# Nanobody mutations at the interface with plant RPABC1

An arginine on one of the target's strands sat between opposite charges of the starting nanobody, with an aspartate from one loop and an arginine from another close by. The target was subunit RPABC1 of DNA-directed RNA polymerases I, II and III, from flowering plants (Mesangiospermae). None of these binders was made or assayed, and all structures and binding effects were computed.

Target sequence: MASDGDNKRLFRVRRTVLQMLGDRGYSVKDEEIKMKLGNATNGIFVLQKALTGPARTEVAQSKKYHLEVFQEGELLVNITEHHLVPKHELLSDEEKKELLQKYTAHETQLPRIQLTDPVARYYGMKRGQVVKITRQSEVAGEYVTYRYVM

Starting nanobody (VHH): QVQLVESGGGLVQPGGSLRLSCAASGFTSSIAIMAWFRQAPGKEREGVSWLDLEDGRTTYVDSVKDRFTISRHNANNTVYLQMNMLKPEDTAIYYCAAGTYDYPSPFPSAYEYWGQGTQVTVSS

Numbering is sequential along each chain and follows no antibody scheme. The target arginine was R135, which lay near binder R57 of CDR2 and, like target R147, formed a salt bridge with binder D102 of CDR3. Binder Y103, P106, F107 and A110, with W50 of CDR2, covered a largely nonpolar patch made of target I79, H82, L84, V85, P86 and P118. Each trial was compared with the working design, meaning the best design up to that point.

## CDR3 against the strands and the nonpolar patch

Trial 1 was Y101T, and taken alone, this variant was predicted to bind more tightly than the starting design. Binder Y101 had hydrogen-bonded to target H88 and packed against I113 and R147, whereas threonine only grazed R147. Its neighbors adjusted: binder Y103 settled against target H88, and binder D102 packed against R147 and traded its R135 salt bridge for a backbone hydrogen bond. Removing the bulky ring may have let the loop seat better. Y101T entered the working design.

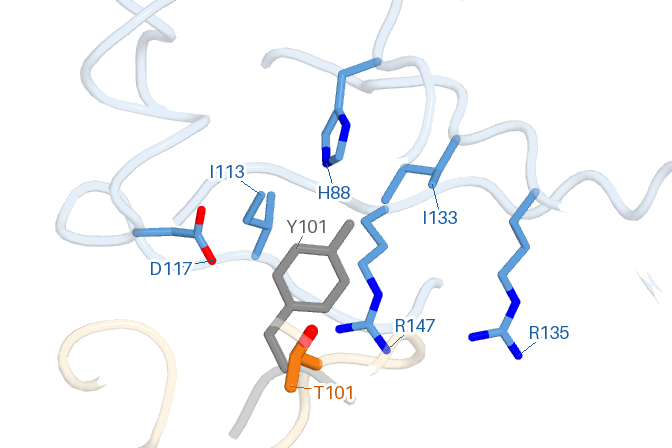
Y101T near target H88, R135 and R147, with the old side chain in gray, the new one in orange and target residues in blue. These views use one predicted model apiece and draw its polar contacts as dashes; the text counts only contacts that most of the models share.

Y103M, in trial 2, probably impaired binding severely. The tyrosine had rested against target V85, P86, H88 and R135, and with methionine the binder could not be placed reliably. A flexible, narrow side chain presumably could not stand in for a broad, flat ring. Y103 stayed.

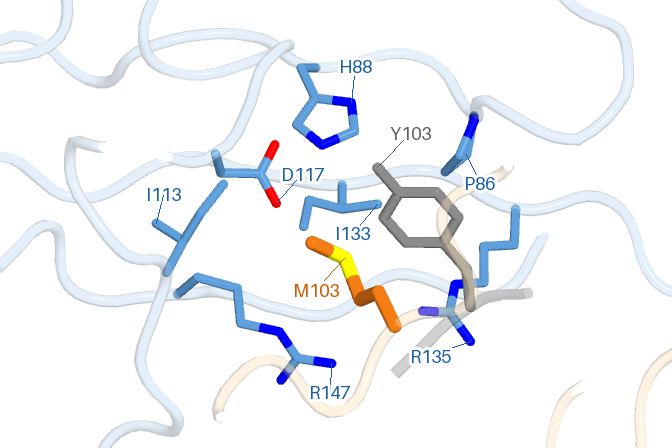
Y103M among target P86, H88, D117 and R135.

When P106T was assessed in trial 3, the binder underperformed the working design in predicted binding. Proline had lain against target H82, L84 and V85, but threonine found no lasting contact and the binder shifted. Binder S30 gained hydrogen bonds to target R112 and R147, and binder D55 a salt bridge to R135, while binder W50 left L84 and D102 lost its R135 hydrogen bond and R147 packing. The new polar contacts apparently did not make up for proline's fit and its restraint on the backbone, and P106 was retained.

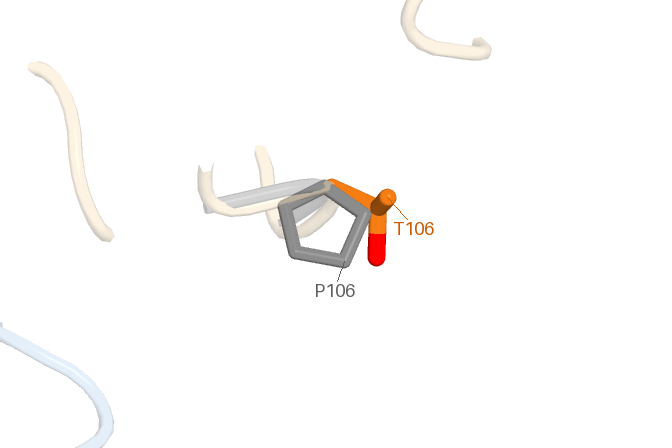
P106T, with the earlier binder laid onto the variant's pose.

Predicted affinity for F107P, in trial 4, declined steeply from the working design. Phenylalanine had spanned target I79, H82, V85 and P118, and the variant had no dependable binding position. Proline offers much less nonpolar surface and also restricts the backbone, so either effect could have been responsible. The mutation was dropped.

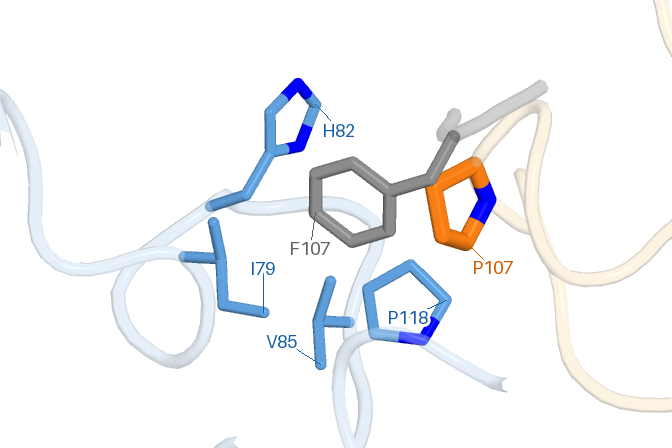
F107P laid onto the earlier pose, beside target I79, H82, V85 and P118.

Trial 5 introduced D102G, and the computed consequence for complex formation was a gain. Aspartate had looked well placed, with a salt bridge and packing at target R147, a hydrogen bond to T145 and a backbone hydrogen bond to R135. Glycine only brushed target I133, R135 and R147, and binder Y103 lost its packing against R135. These losses do not explain the result, though glycine may have relieved backbone strain or avoided the cost of stripping water from a carboxylate. D102G was carried forward with Y101T.

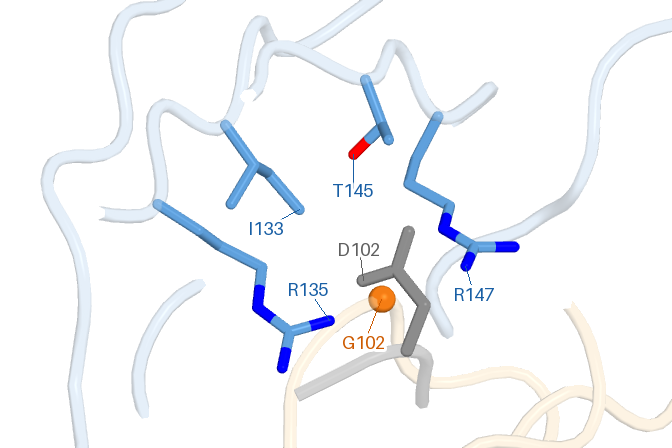
D102G beside target I133, R135, T145 and R147.

## The rim of the site and the surface around target P86

Binding-wise, the S109K variant of trial 6 was predicted to be improved. Serine and lysine both packed against target P118, and no new salt bridge appeared, so the contacts left the gain unexplained. S109K joined the working design.

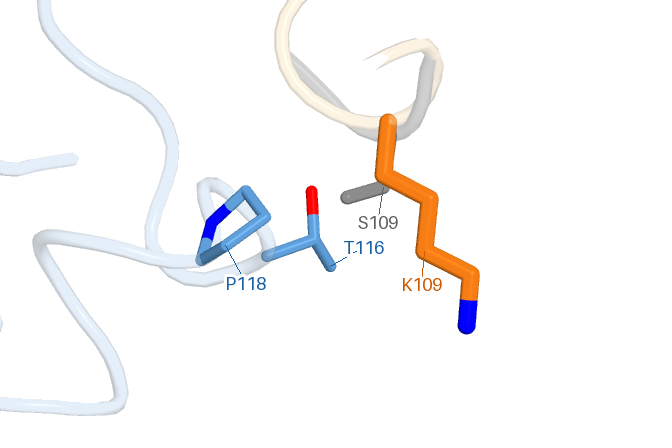
S109K next to target T116 and P118.

Taken alone, Y103L in trial 7 was expected to bind far less tightly than the working design. In that design the tyrosine again touched target V85, P86, H88 and R135, while the leucine variant gave no trustworthy complex. Leucine is nonpolar but branched and shorter, which suggested that hydrophobicity alone was not enough here. Tyrosine was kept.

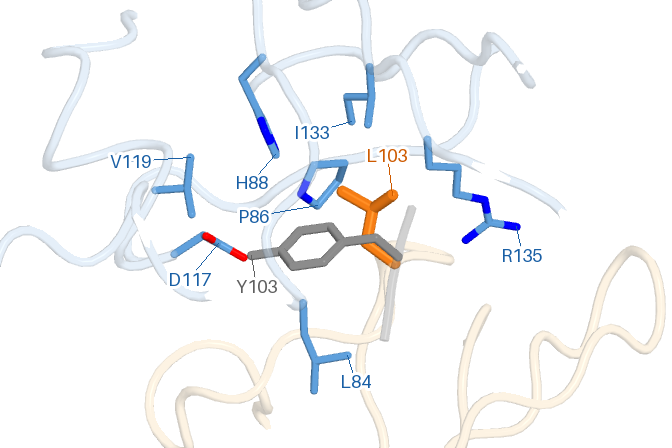
Y103L among target L84, P86, H88, D117 and R135.

S30K, a CDR1 mutation in trial 8, probably made no real difference to predicted binding. Serine had no persistent partner, and lysine brought a positive charge close to target R112, while binder Y103 picked up packing against target L84. A flexible lysine can turn toward water, which may have softened the repulsion. The working design kept S30.

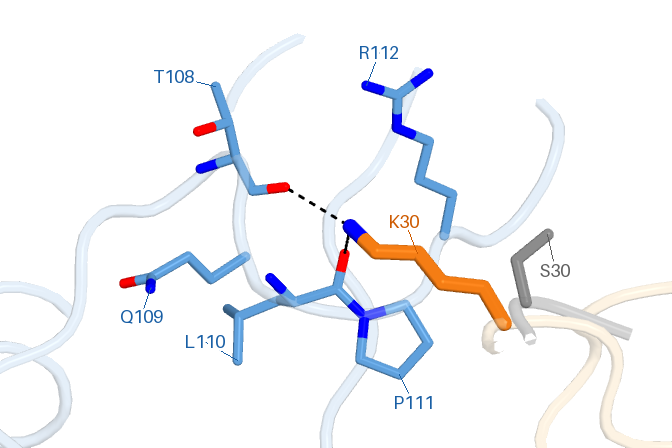
S30K near target Q109, P111 and R112.

Trial 9 assessed Y103M again, now alongside G102 and K109, and the modelled binder fell far short of the working design. With the ring that had covered target V85, P86, H88 and R135 removed, the binder once more had no convincing placement. The intervening mutations had evidently not made the tyrosine dispensable, and it stayed.

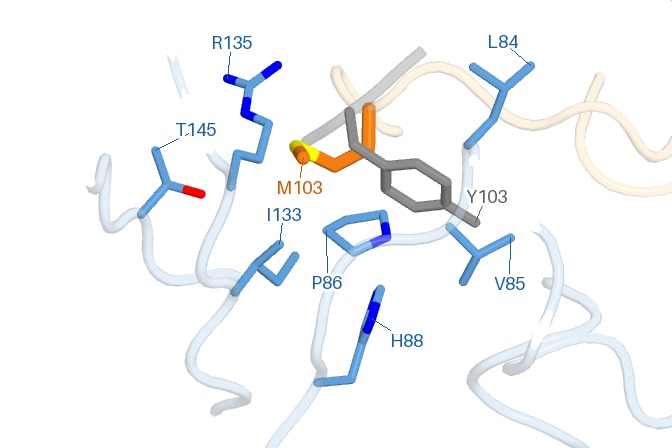
Y103M beside target V85, P86, H88 and R135.

## CDR2 and CDR3 around target L84

For T59I in trial 10, predicted affinity improved over the working design. Threonine had scarcely reached target L84, whereas isoleucine packed against it, plausibly because a larger, wholly nonpolar side chain suits a leucine neighbor. Binder E54 and D55 also gained salt bridges to target R135, and binder Y103 a hydrogen bond to target D117. In exchange, binder R57 lost a hydrogen bond to the target Q136 backbone, binder P106 left V85, and binder K109 left P118. The benefit may therefore have come partly from this wider resettling. T59I was carried forward.

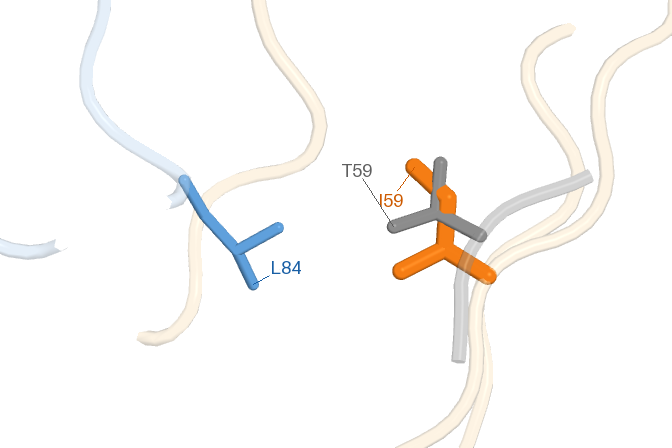
T59I next to target L84.

Trial 11 returned to Y103L, and its computed effect on complex formation was a large loss. Tyrosine now packed against target V85, P86, H88 and D117 and hydrogen-bonded to D117. Leucine has neither the ring nor the hydroxyl, and no reliable arrangement emerged. Since leucine had also fared badly before the D117 bond appeared, ring shape seemed the more general requirement. Y103 remained.

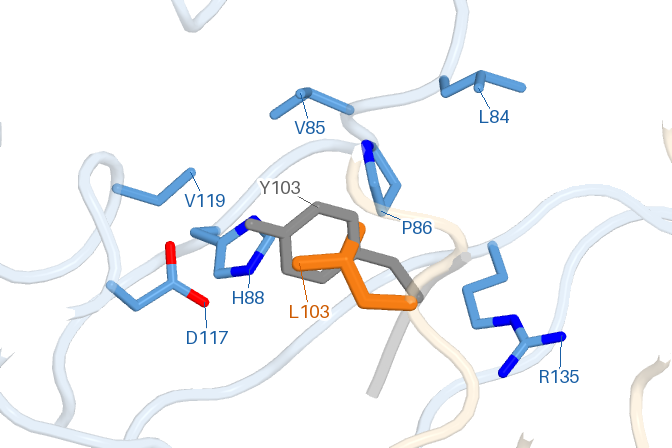
Y103L laid onto the earlier pose, among target V85, P86, H88 and D117.

In terms of predicted binding, the P106Y variant of trial 12 was badly impaired. Proline had fitted against target H82 and L84, and with tyrosine the binder's position became uncertain. As both a small polar residue and a large aromatic one had done worse, this position probably depended on proline's compact shape or the bend it gives the loop. The mutation was discarded.

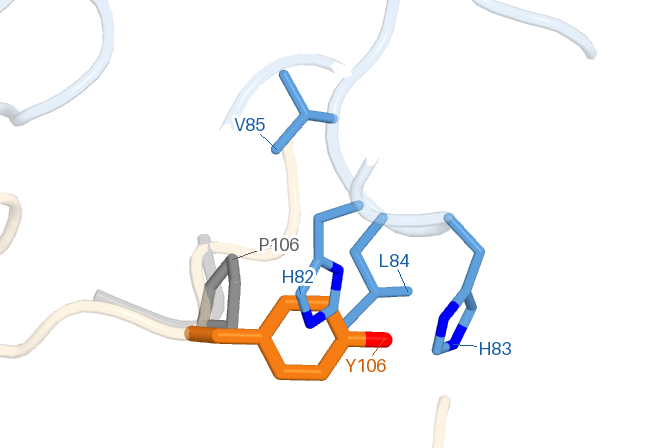
P106Y laid onto the earlier pose, beside target H82, H83, L84 and V85.

## The strands bearing target R135 and R147

Taken alone, G102D in trial 13 was predicted to bind far less tightly than the working design. The restored aspartate kept the backbone hydrogen bond that glycine now made to target R135. It also packed against target T145 and R147, hydrogen-bonding to the former and forming a salt bridge with the latter, and binder P106 regained V85. However, binder E54 lost its salt bridges to R135 and R147, and binder D55 lost its bridge to R135.

The aspartate may have competed with the CDR2 acids for these arginines. Glycine had already been favored in trial 5, before E54 and D55 bridged to R135, so competition was probably only part of the cause. G102 stayed.

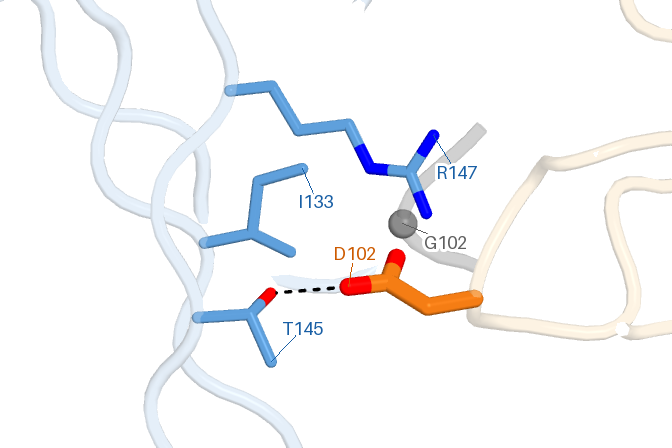
G102D beside target I133, T145 and R147.

D55G, in trial 14, probably left modelled binding unchanged. The aspartate's salt bridge to target R135 and hydrogen bond to Y143 gave way to a glancing contact with R135, while binder E54 gained a hydrogen bond to target T145. The neighboring binder acids, D52 and E54, may have been enough to satisfy the arginine. The working design kept D55.

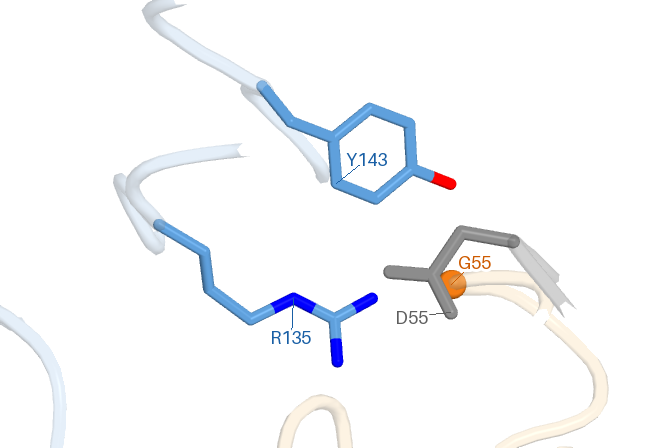
D55G near target R135 and Y143.

## The ends of CDR3 along target R112 to T116

On assessment in trial 15, K109D performed like the working design in predicted binding. Both residues packed against target T116 and hydrogen-bonded to it through the binder's backbone, an interaction that needs no particular side chain. This tolerance of a reversed charge argued against positive charge as the reason for the earlier S109K gain. K109 was retained.

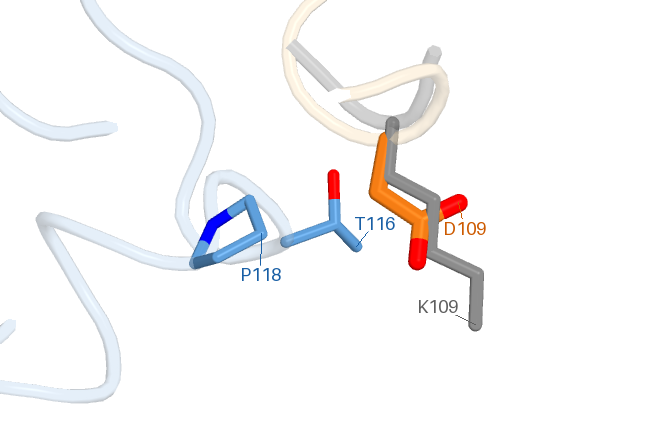
K109D next to target T116 and P118.

Expected affinity for E112L, in trial 16, declined from the working design. Binder E112 had both packed against and hydrogen-bonded to target Q114, and leucine preserved only the packing. Binder Y103 also lost its hold on target D117, and binder K109 exchanged its backbone bond to T116 for packing against P118. A polar partner for the glutamine may have helped keep this end of CDR3 aligned. E112 stayed.

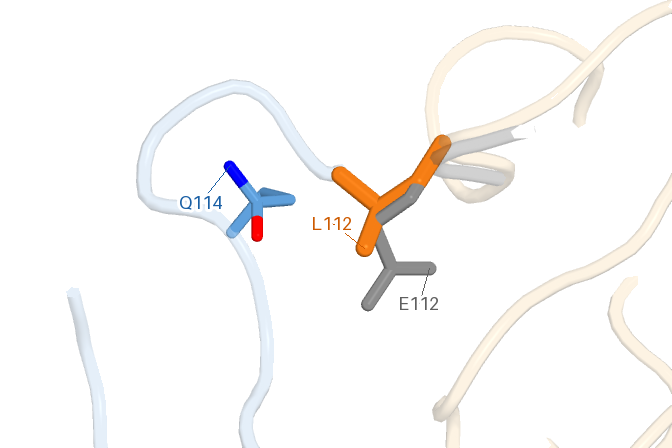
Binder mutation E112L beside target Q114.

Trial 17 was T100W, and the predicted consequence for the complex was a large loss. Threonine had hydrogen-bonded to the backbone of target R112. Tryptophan instead packed against target R112 and Q114, while keeping the position's backbone bond to R147. Binder S30 gained a hydrogen bond to R112 and binder K109 touched P118, but binder T101 lost its backbone bond to R147 and Y103 parted from target D117. The large indole seemed to add surface at the expense of well-placed hydrogen bonds, and it was not adopted.

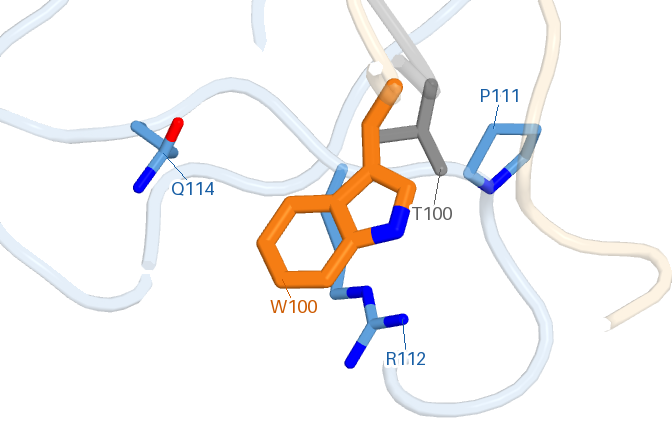
T100W near target P111, R112 and Q114.

## The whole interface

The best design overall came from trial 10 and carried T59I, Y101T, D102G and S109K. It was predicted to bind far better than the starting nanobody, and its interface was modelled with confidence.

Final nanobody: QVQLVESGGGLVQPGGSLRLSCAASGFTSSIAIMAWFRQAPGKEREGVSWLDLEDGRTIYVDSVKDRFTISRHNANNTVYLQMNMLKPEDTAIYYCAAGTTGYPSPFPKAYEYWGQGTQVTVSS

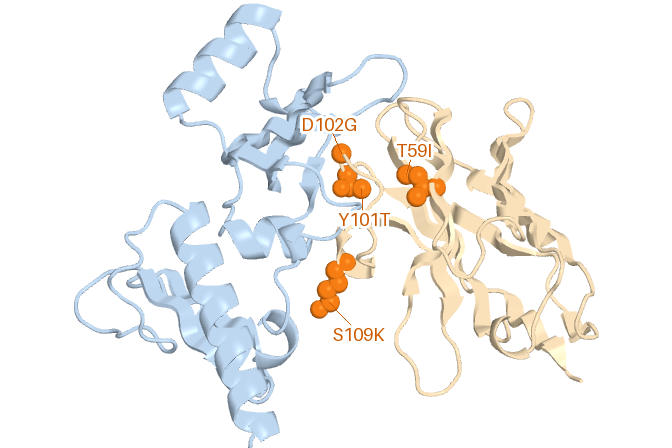
The final complex, with the target in pale blue, the binder in pale orange and the side chains that differ from the start as orange spheres.

The predictions favored a CDR3 that covered the target's nonpolar patch with rings: tyrosine at binder position 103 against target V85, P86 and H88, proline at 106 against H82 and L84, and phenylalanine at 107 against I79, V85 and P118. Every replacement tried at these positions lowered predicted binding. Isoleucine at binder 59 extended that cover, joining W50 on target L84.

Along the target's strands, the predictions favored small binder residues, T100, T101 and G102, whose backbones hydrogen-bonded to R147 and R135. Charge pairing with those arginines came from binder D52, E54 and D55, although D55 could be spared. Glutamate was preferred to leucine at binder 112, facing target Q114, while binder positions 30 and 109 tolerated the charge changes tried. The changes to avoid, by these predictions, were bulky aromatics at 100 or 101, aspartate at 102 despite its salt bridge, and flexible or branched aliphatic substitutes for Y103.